# Mutational analysis of a minibinder against a gammaproteobacterial terminase

The target was a terminase from Gammaproteobacteria, possibly a single domain of it.

Target sequence: MTRRNHNNLTDKWQVFADAYLVDKDLNATKAYKLAYPKAAQRSAEVEAAKLLRKPEVAVYIDKAQKARSKRTQINADYVLNRLVEIDQMDVLDIIEDDGSLKAISEWPKVWRQYLGGMDLAEFWEGRGDDRQMIGVLKKIKWPDKTKNLELLGKHVNVQAFSEHREVKVTLQSLIDELVE

Starting binder sequence: EPVQRLFGFRDDPSGQPDVVAFAVGNELWVVSRPPSERGLEPIEAALREDGVELPEDVLRFLRRR

Predicted starting complex, target first:
């Protein structure tokens, strides 16, 4: 008498499927041993392969992998757009024609969000009531564009690689290999 | 480190603003020309501490009375 949960899986099938999905090498035998700890290695290899092919298990795993892939694409696009915005930050966006800083309220949003730091140094001379400011120095930092371009390059390569990673094994391909 | 970009500074001193803005790496410096030569000393010290090398004509402008 084997009960199935809301995913149409037995408890052991659920443990197997979840262990398989989180395994970095997608090692079905290792996942099977987690669900069936007393299984011998030889038996686990055979039974893991059989369990992967069960329709209920295959449907659950396929659904979980598709949801993960969709989430990764959304996150990748977001990161890429952020990196491009940082790369395009221009100092002229925050400087008046005479070289002075614009009021912060006039700065583009990307500058207000990604400002790396701002230092103000005031220099004074005199004592007490005779003090007067004799100089002002401002320093403004933004993100390292060289490092940002490096991250952008890696991100573009990973996204391009992911778009070509979808490999379809056609039935004709398999038939051709068997006829040889 | 050499200054990579100057803003608001011109070769012709006529009509130059009292501010020099320049970029070194990922930092923007905005420096007001001080009212006296004593005000320039701490500015030059800050530049020296950070290894910033200003062109001689910009230094002359900052010192001009």
């Amino acid at each position: 008498m084997t009960r199935r949960n809301h995913n149409n899986l037995t408890d052991k099938w659920q443990v197997f499927a979840d262990a398989y999905l989180v395994d970095k090498d997608l090692n079905a035998t290792k996942a099977y041993k987690l669900a069936y700890p007393k299984a011998a290695q030889r038996s686990a290899e055979v039974e893991a392969a059989k369990l992967l092919r069960k329709p209920e298990v295959a449907v659950y795993i396929d659904k979980a992998q598709k949801a993960r892939s969709k989430r990764t694409q959304i996150n990748a696009d977001y990161v890429l757009n952020r990196l491009v915005e940082i790369d395009q930050m221009d100092v002229l966006d925050i400087i008046e024609d005479d070289g002075s800083l614009k009021a912060i309220s006039e700065w583009p949003k990307v500058w207000r969000q990604y400002l790396g730091g701002m230092d103000l140094a005031e220099f004074w001379e005199g004592r007490g009531d005779d003090r007067q400011m004799i100089g002002v120095l401002k320093k403004i930092k933004w993100p390292d564009k060289t490092k940002n371009l490096e991250l952008l390059g890696k991100h573009v390569n990973v996204q391009a690689f992911s778009e070509h990673r979808e490999v379809k094994v056609t039935l004709q391909s398999l038939i051709d290999e068997l006829v040889e | 480190e050499p200054v990579q970009r100057l803003f608001g500074f011109r070769d012709d001193p006529s009509g130059q603003p009292d501010v020099v803005a320049f970029a070194v790496g990922n930092e923007l410096w905005v420096v007001s020309r001080p009212p006296s030569e004593r005000g320039l000393e701490p500015i030059e010290a800050a530049l020296r501490e950070d290894g910033v090398e200003l062109p001689e004509d910009v230094l002359r402008f900052l010192r001009r009375r």

No laboratory measurements were made, and every structure and outcome below is a computational prediction.

## 1. Mutant V30M

V30M appeared to hurt predicted binding. Val30, in the binder's third strand, lay against target Leu101 and shared a backbone hydrogen bond with target Lys138. Methionine kept these and reached target Ser100, but binder Ala21 lost contact with target Gly99. The longer side chain may have displaced this target loop. The starting design remained the running best.

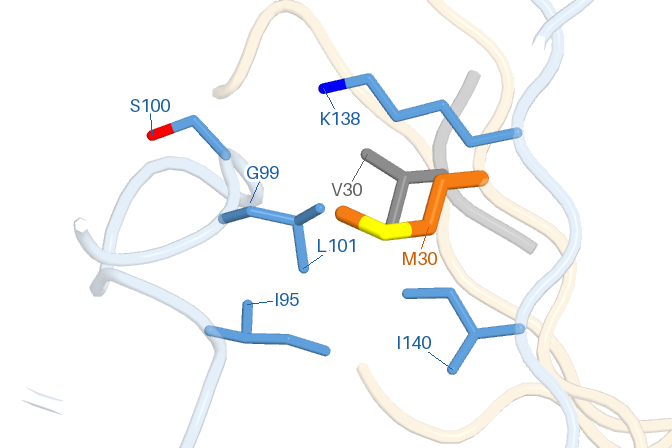
V30M near target Ser100, Leu101 and Lys138, with the old side chain gray, the new one orange and target residues blue. Dashes in these pictures mark polar contacts in a single prediction; the text follows the consensus of the predictions, so the two can differ.

## 2. Mutant S32F

S32F amounted to a downgrade in modelled binding and was dropped. Ser32, in the same binder strand, formed a backbone hydrogen bond with target Val136. Phenylalanine retained it and added side-chain contact with target Val136 and Lys138. These gains did not explain the decline, although a bulky ring may sit poorly beside the paired strands.

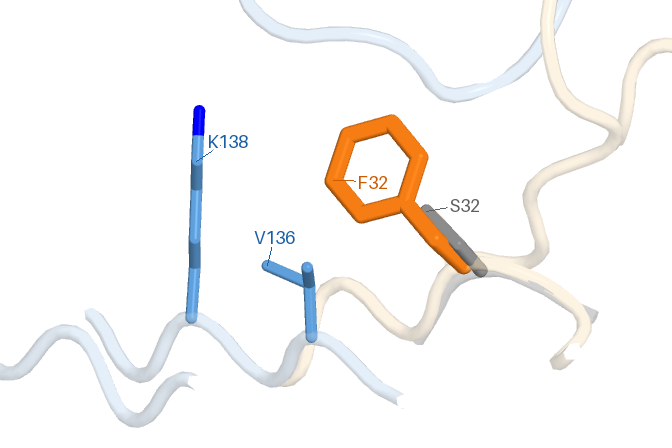
S32F beside target Val136 and Lys138.

## 3. Mutant A23M

With A23M, the binder was predicted to bind less well, and alanine was retained. Ala23, in the binder's second strand, only grazed target Trp142, whereas methionine rested against it. Methionine often pairs well with aromatic rings, so the contacts left this result unexplained.

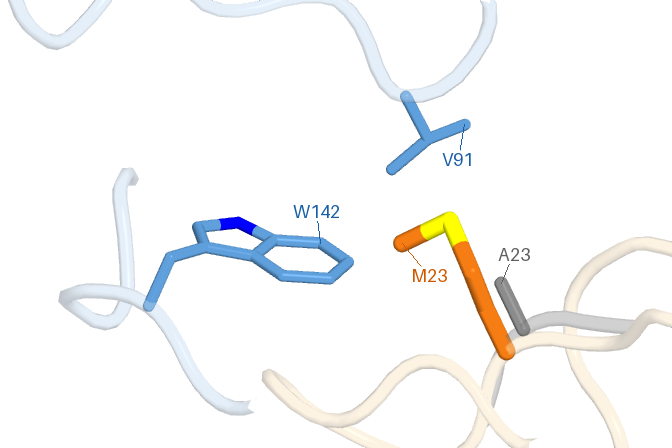
A23M with target Val91 and Trp142.

## 4. Mutant F7Q

F7Q lowered predicted affinity relative to the running best and was rejected. Phe7, in the binder's first strand, covered the hydrophobic target residues Val91, Leu92 and Ile95. Glutamine scarcely reached Ile95, and although binder Leu6 picked up Val91, binder Leu28 lost it. Glutamine probably gave up the ring's packing without supplying a useful interaction of its own.

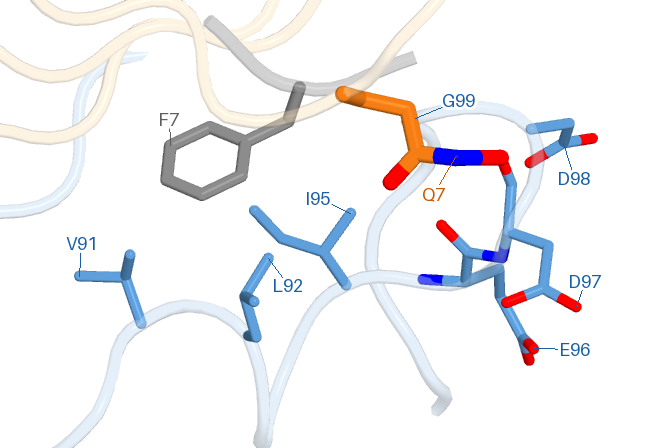
F7Q facing target Val91, Leu92 and the Ile95–Gly99 loop segment.

## 5. Mutant P34V

For P34V, the computed consequence was a gain in complex formation. Pro34, in the loop after the binder's third strand, made only glancing contact with target Ile134. Valine nestled against Ile134 and formed a backbone hydrogen bond with it. Unlike proline, valine has an amide hydrogen to donate, which plausibly let the strand pairing extend. The mutant became the running best.

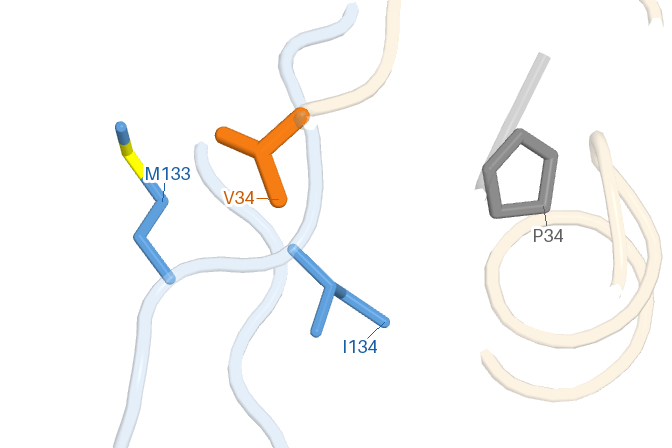
P34V near target Met133 and Ile134, with the old binder superposed on the new pose.

## 6. Mutant F7R/E27T/W29F

F7R/E27T/W29F appeared to help predicted binding. Binder Arg7 kept the old phenylalanine's contact with target Ile95 and reached Asp97 and Gly99, while binder Leu6 took over target Val91 and Leu92. Arginine's length and positive charge may suit this acidic loop better than glutamine did.

In the binder's third strand, Thr27 still touched target Lys141 but lacked glutamate's salt bridge, and Phe29 lay on target Leu137 and Lys139 as tryptophan had. No single mutation could be credited. All three were carried forward with P34V as the running best.

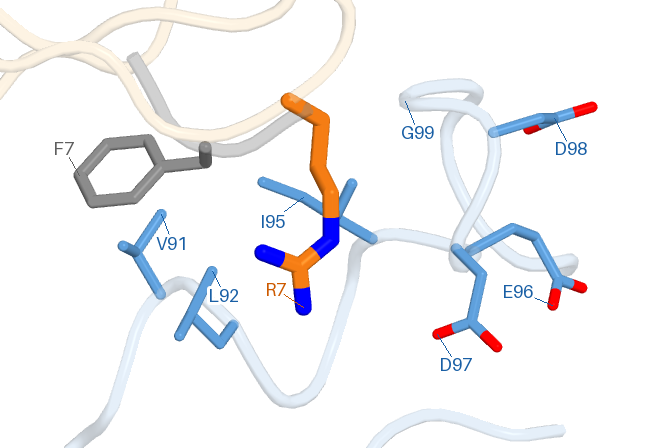
F7R facing target Val91, Leu92, Ile95, Asp97 and Gly99.

## 7. Mutant R38K/L40V/I43L

R38K/L40V/I43L represented a major downgrade in modelled binding and was discarded. In the binder loop, Arg38 had formed a salt bridge with target Glu125, and both it and Leu40 had touched target Ile134. Neither shorter replacement held a steady contact. In the binder helix, Leu43 kept target Phe123 but lost isoleucine's contacts with Gly135 and Leu137. Together, these chemically conservative changes seemed to loosen the fit over the target's strands.

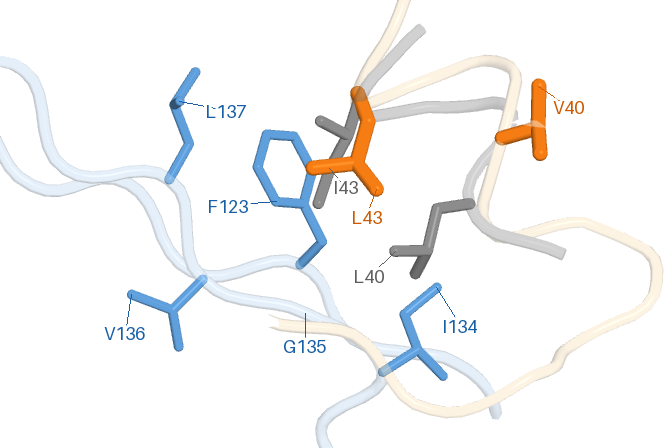
I43L and L40V near target Phe123, Ile134, Gly135 and Leu137.

## 8. Mutant Q16R/T27E/G39A

With Q16R/T27E/G39A, the binder was predicted to bind far less well, so the running best stood. Binder loop position 16 had no steady target contact before or after. The restored Glu27 touched target Lys141 without recovering its salt bridge. Binder Ala39 met target Ile134 more fully than glycine had, but binder Leu40 lost that contact. Replacing a flexible glycine may have reshaped the loop, although its effect was not isolated.

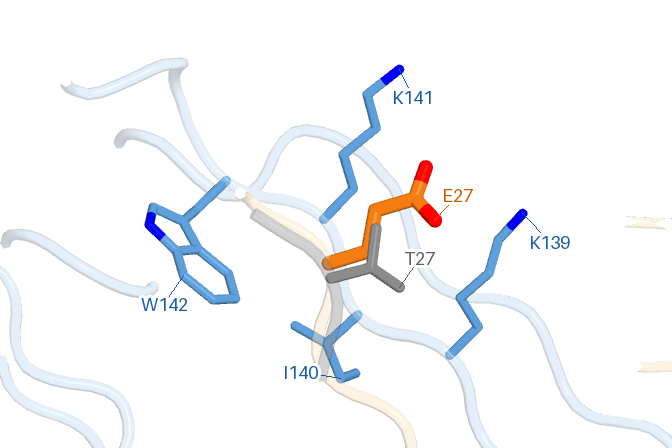
T27E beside target Lys139, Ile140, Lys141 and Trp142.

## 9. Mutant R33N

R33N reduced computed affinity relative to the running best and was not kept. Arg33, at the end of the binder's third strand, only brushed target Ile134 and Gly135. Asparagine contacted target Met133 and formed a backbone hydrogen bond with Gly135. However, binder Val34 lost its hydrogen bond to Ile134 and its packing on Met133 and Ile134, suggesting an unfavorable trade.

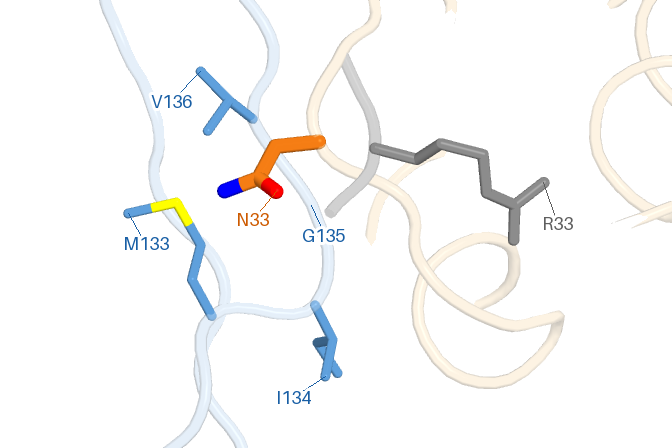
R33N alongside target residues Met133 to Val136.

## 10. Mutant L28Y/V30P/D50G

For L28Y/V30P/D50G, the prediction was a large loss in complex formation, and the mutant was rejected. No reliable arrangement of the complex emerged, so new contacts could not be assigned. Binder Leu28 had nestled among target Val91, Ile94, Ile95 and Ile140, Val30 had paired with the backbone of target Lys138, and Asp50 had formed a salt bridge with target Lys139. Tyrosine could crowd the hydrophobic site, proline cannot donate a backbone hydrogen bond, and glycine removes the charge while destabilizing helices. Any of these might have contributed.

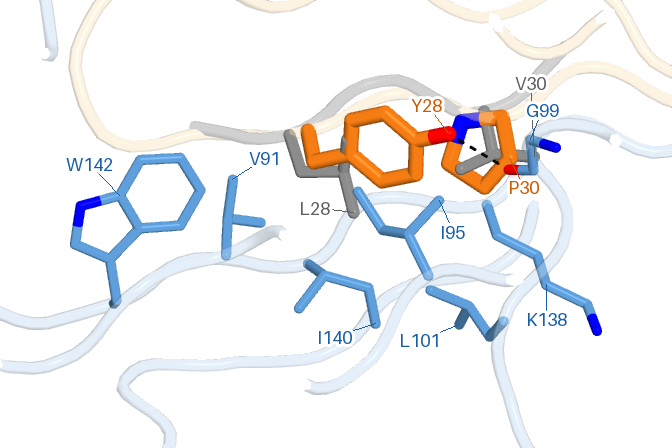
L28Y and V30P with target Val91, Ile95, Lys138 and Ile140.

## 11. Mutant L47K

L47K appeared to hurt predicted binding severely, and leucine was retained. Leu47, in the binder helix, rested on target Leu137, whereas lysine found no steady contact. Binder Leu40 and Ile43 also lost target Ile134 and Gly135, respectively. A charged group at this hydrophobic site probably unsettled the helix against the target.

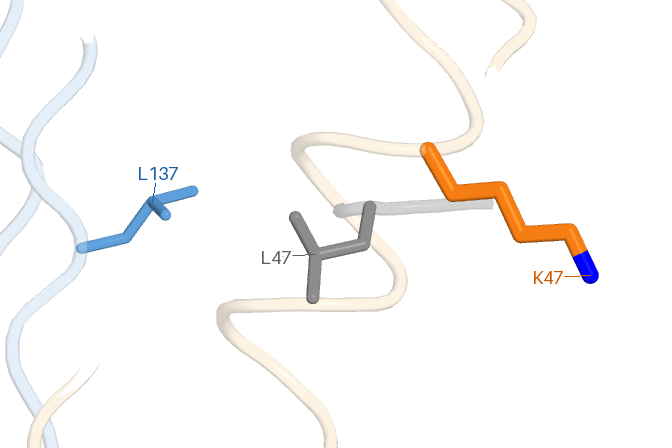
L47K near target Leu137.

## 12. Mutant A46D

A46D was an essentially neutral mutation for modelled binding and was not adopted. Ala46, in the binder helix, touched target Phe123. Aspartate instead contacted target Leu137 and formed a salt bridge with Lys139. Meanwhile, binder Arg38 lost its salt bridge to target Glu125, and binder Glu37 approached that like-charged residue. The gains and losses may have cancelled.

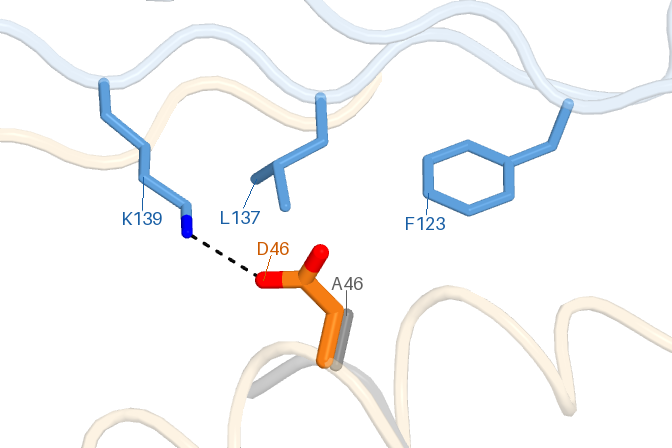
A46D with target Phe123, Leu137 and Lys139.

## 13. Mutant R38H

With R38H, the binder was predicted to bind about as well as before, leaving the running best unchanged. Histidine preserved this binder loop position's packing on target Glu125 and Ile134, and exchanged the Glu125 salt bridge for a hydrogen bond to target Gln132. The salt bridge therefore seemed replaceable when the packing survived.

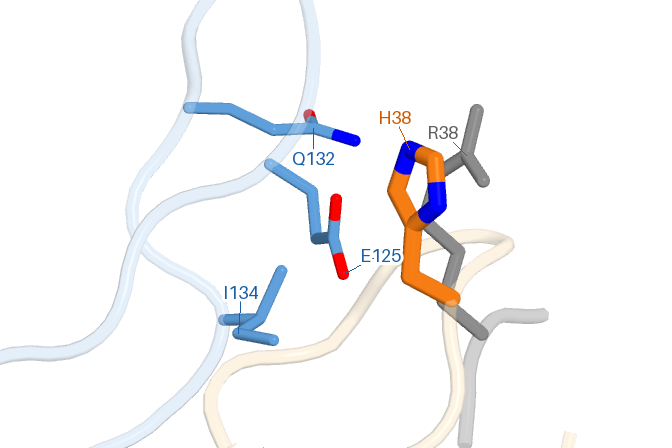
R38H among target Glu125, Gln132 and Ile134.

## 14. Mutant R5Y/S32M/P42L

R5Y/S32M/P42L sharply lowered predicted affinity relative to the running best and was dropped. In the binder's first strand, Tyr5 reached target Leu92 and Ile95, where arginine had made no steady contact. Binder Met32 kept its backbone bond to target Val136 and added packing there. In the binder helix, Leu42 kept target Phe123 but lost proline's contact with Ile134. Binder Leu28 also lost its packing on target Val91 and Ile140, so the added bulk may have disturbed the central fit.

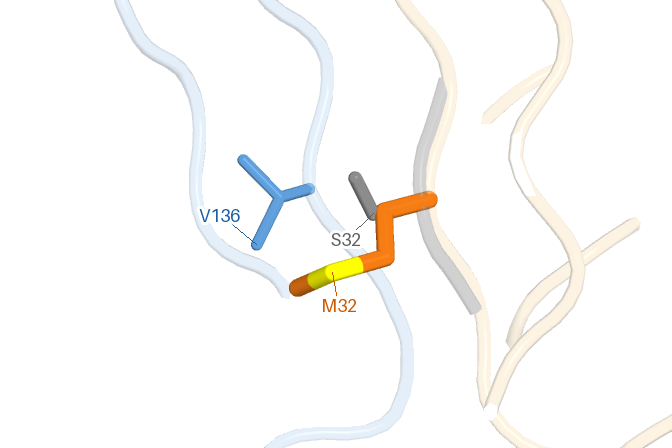
S32M beside target Val136, with the old binder superposed on the new pose.

## 15. Mutant A21L/V31P/P42E

For A21L/V31P/P42E, the modelled consequence was a large loss in complex formation, and none was retained. Binder Leu21 touched target Ile95 and Gly99 as alanine had, but binder Arg7 lost target Asp97 and Gly99. Binder Pro31 pressed on target Leu137, which valine had only skimmed, and Glu42 kept target Phe123 but lost Ile134. Crowding at the target loop, proline within the pairing strand and weaker helix packing were all plausible causes.

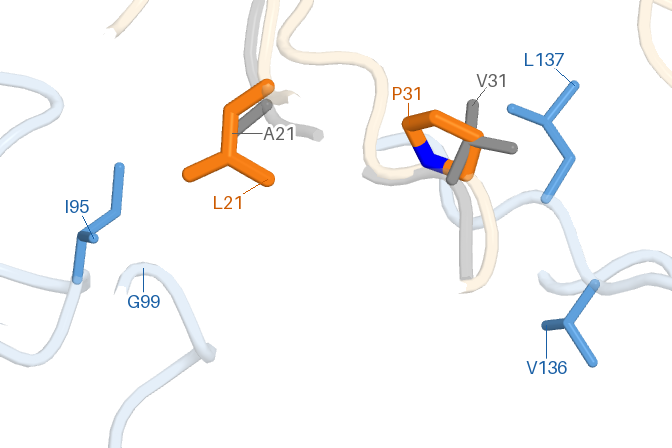
A21L and V31P with target Ile95, Gly99, Val136 and Leu137.

## 16. Mutant A46Y

A46Y appeared to matter little for predicted binding and was not carried forward. Tyrosine kept alanine's contact with target Phe123 and extended to Leu137. Together with A46D, this suggested that the binder helix had room here for quite different side chains, without evident benefit.

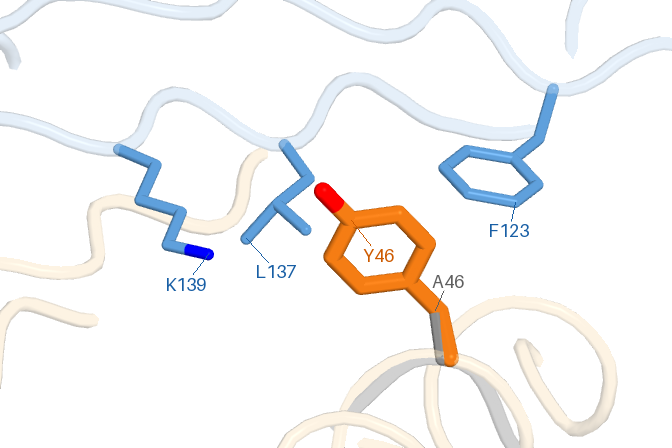
A46Y with target Phe123, Leu137 and Lys139.

## 17. Mutant P42W

P42W amounted to a severe downgrade in computed binding and was rejected. Binder Pro42 had lain against target Phe123 and Ile134. Tryptophan kept Phe123 and reached Ala121 but lost Ile134, while binder Val34 lost its hydrogen bond and packing there. Every replacement tried at position 42 gave up Ile134, suggesting that the compact proline ring fitted this spot particularly well.

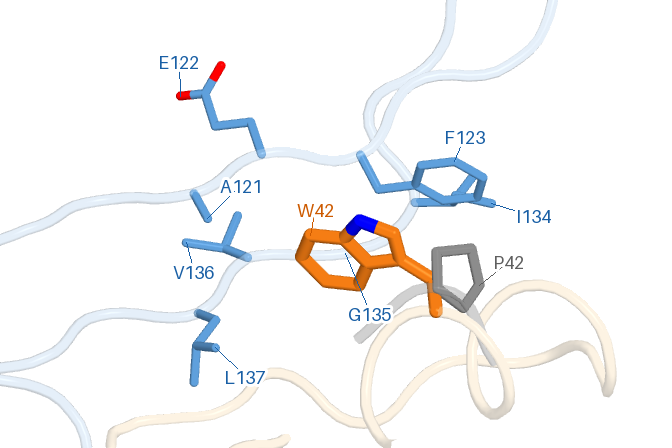
P42W near target Ala121, Phe123 and Ile134.

## 18. Mutant N26W/S32Q/R38Y

With N26W/S32Q/R38Y, the binder was predicted to bind far less well, and the running best stood. The complex could not be modelled with confidence. Previously, binder loop residue Asn26 had packed against target Trp142 and hydrogen-bonded to its backbone, Ser32 had paired with target Val136, and Arg38 had engaged target Glu125 and Ile134. Tryptophan could not be expected to reproduce asparagine's side-chain bond, but the mutations' separate effects remained unknown.

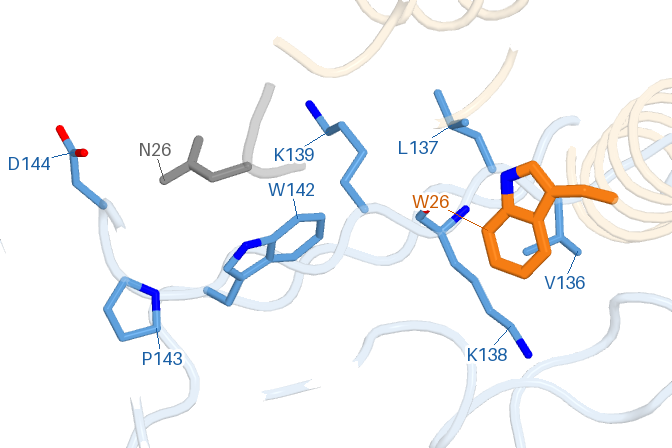
N26W near target Trp142, Pro143 and Asp144, with the mutant superposed on the earlier design's pose.

## Best design and preferences of the target

The best design overall carried F7R/E27T/W29F/P34V. It was predicted to bind far better than the starting design, with a confidently modelled interface.

Final binder sequence: EPVQRLRGFRDDPSGQPDVVAFAVGNTLFVVSRVPSERGLEPIEAALREDGVELPEDVLRFLRRR

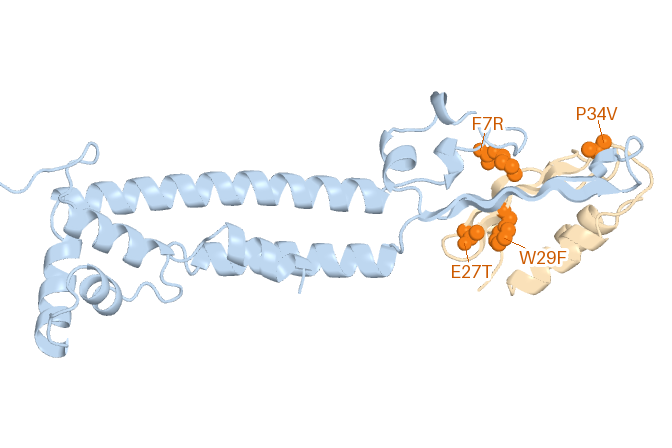
The final complex, with the target pale blue, the binder pale orange and side chains that differ from the start as orange spheres.

The predictions favored a binder strand paired with the target's backbone, with binder Asn26, Leu28, Val30, Ser32 and Val34 bonded to target Trp142, Ile140, Lys138, Val136 and Ile134, respectively. Valine was preferred over proline at 34, and modest side chains over bulky ones at 30 and 32.

They also favored hydrophobic cover on either side. Binder Leu6 and Leu28 covered the target patch around Val91, while Phe29, Leu40, Pro42, Ile43 and Leu47 covered the surface formed by target Phe123, Ile134 and Leu137. Binder Arg7 lay against the target's acidic loop and Asp50 paired with target Lys139, although neither contribution was isolated. Position 38 accepted arginine or histidine, and position 46 tolerated small, acidic or aromatic residues.

The predictions argued against lysine at binder position 47, glutamine at 7, methionine at 23, asparagine at 33 and tryptophan at 42. Prolines within the pairing strand were also suspect, though tested only in combinations. Added contacts alone were a poor guide, and the favored designs preserved the strand pairing and the close packing around it.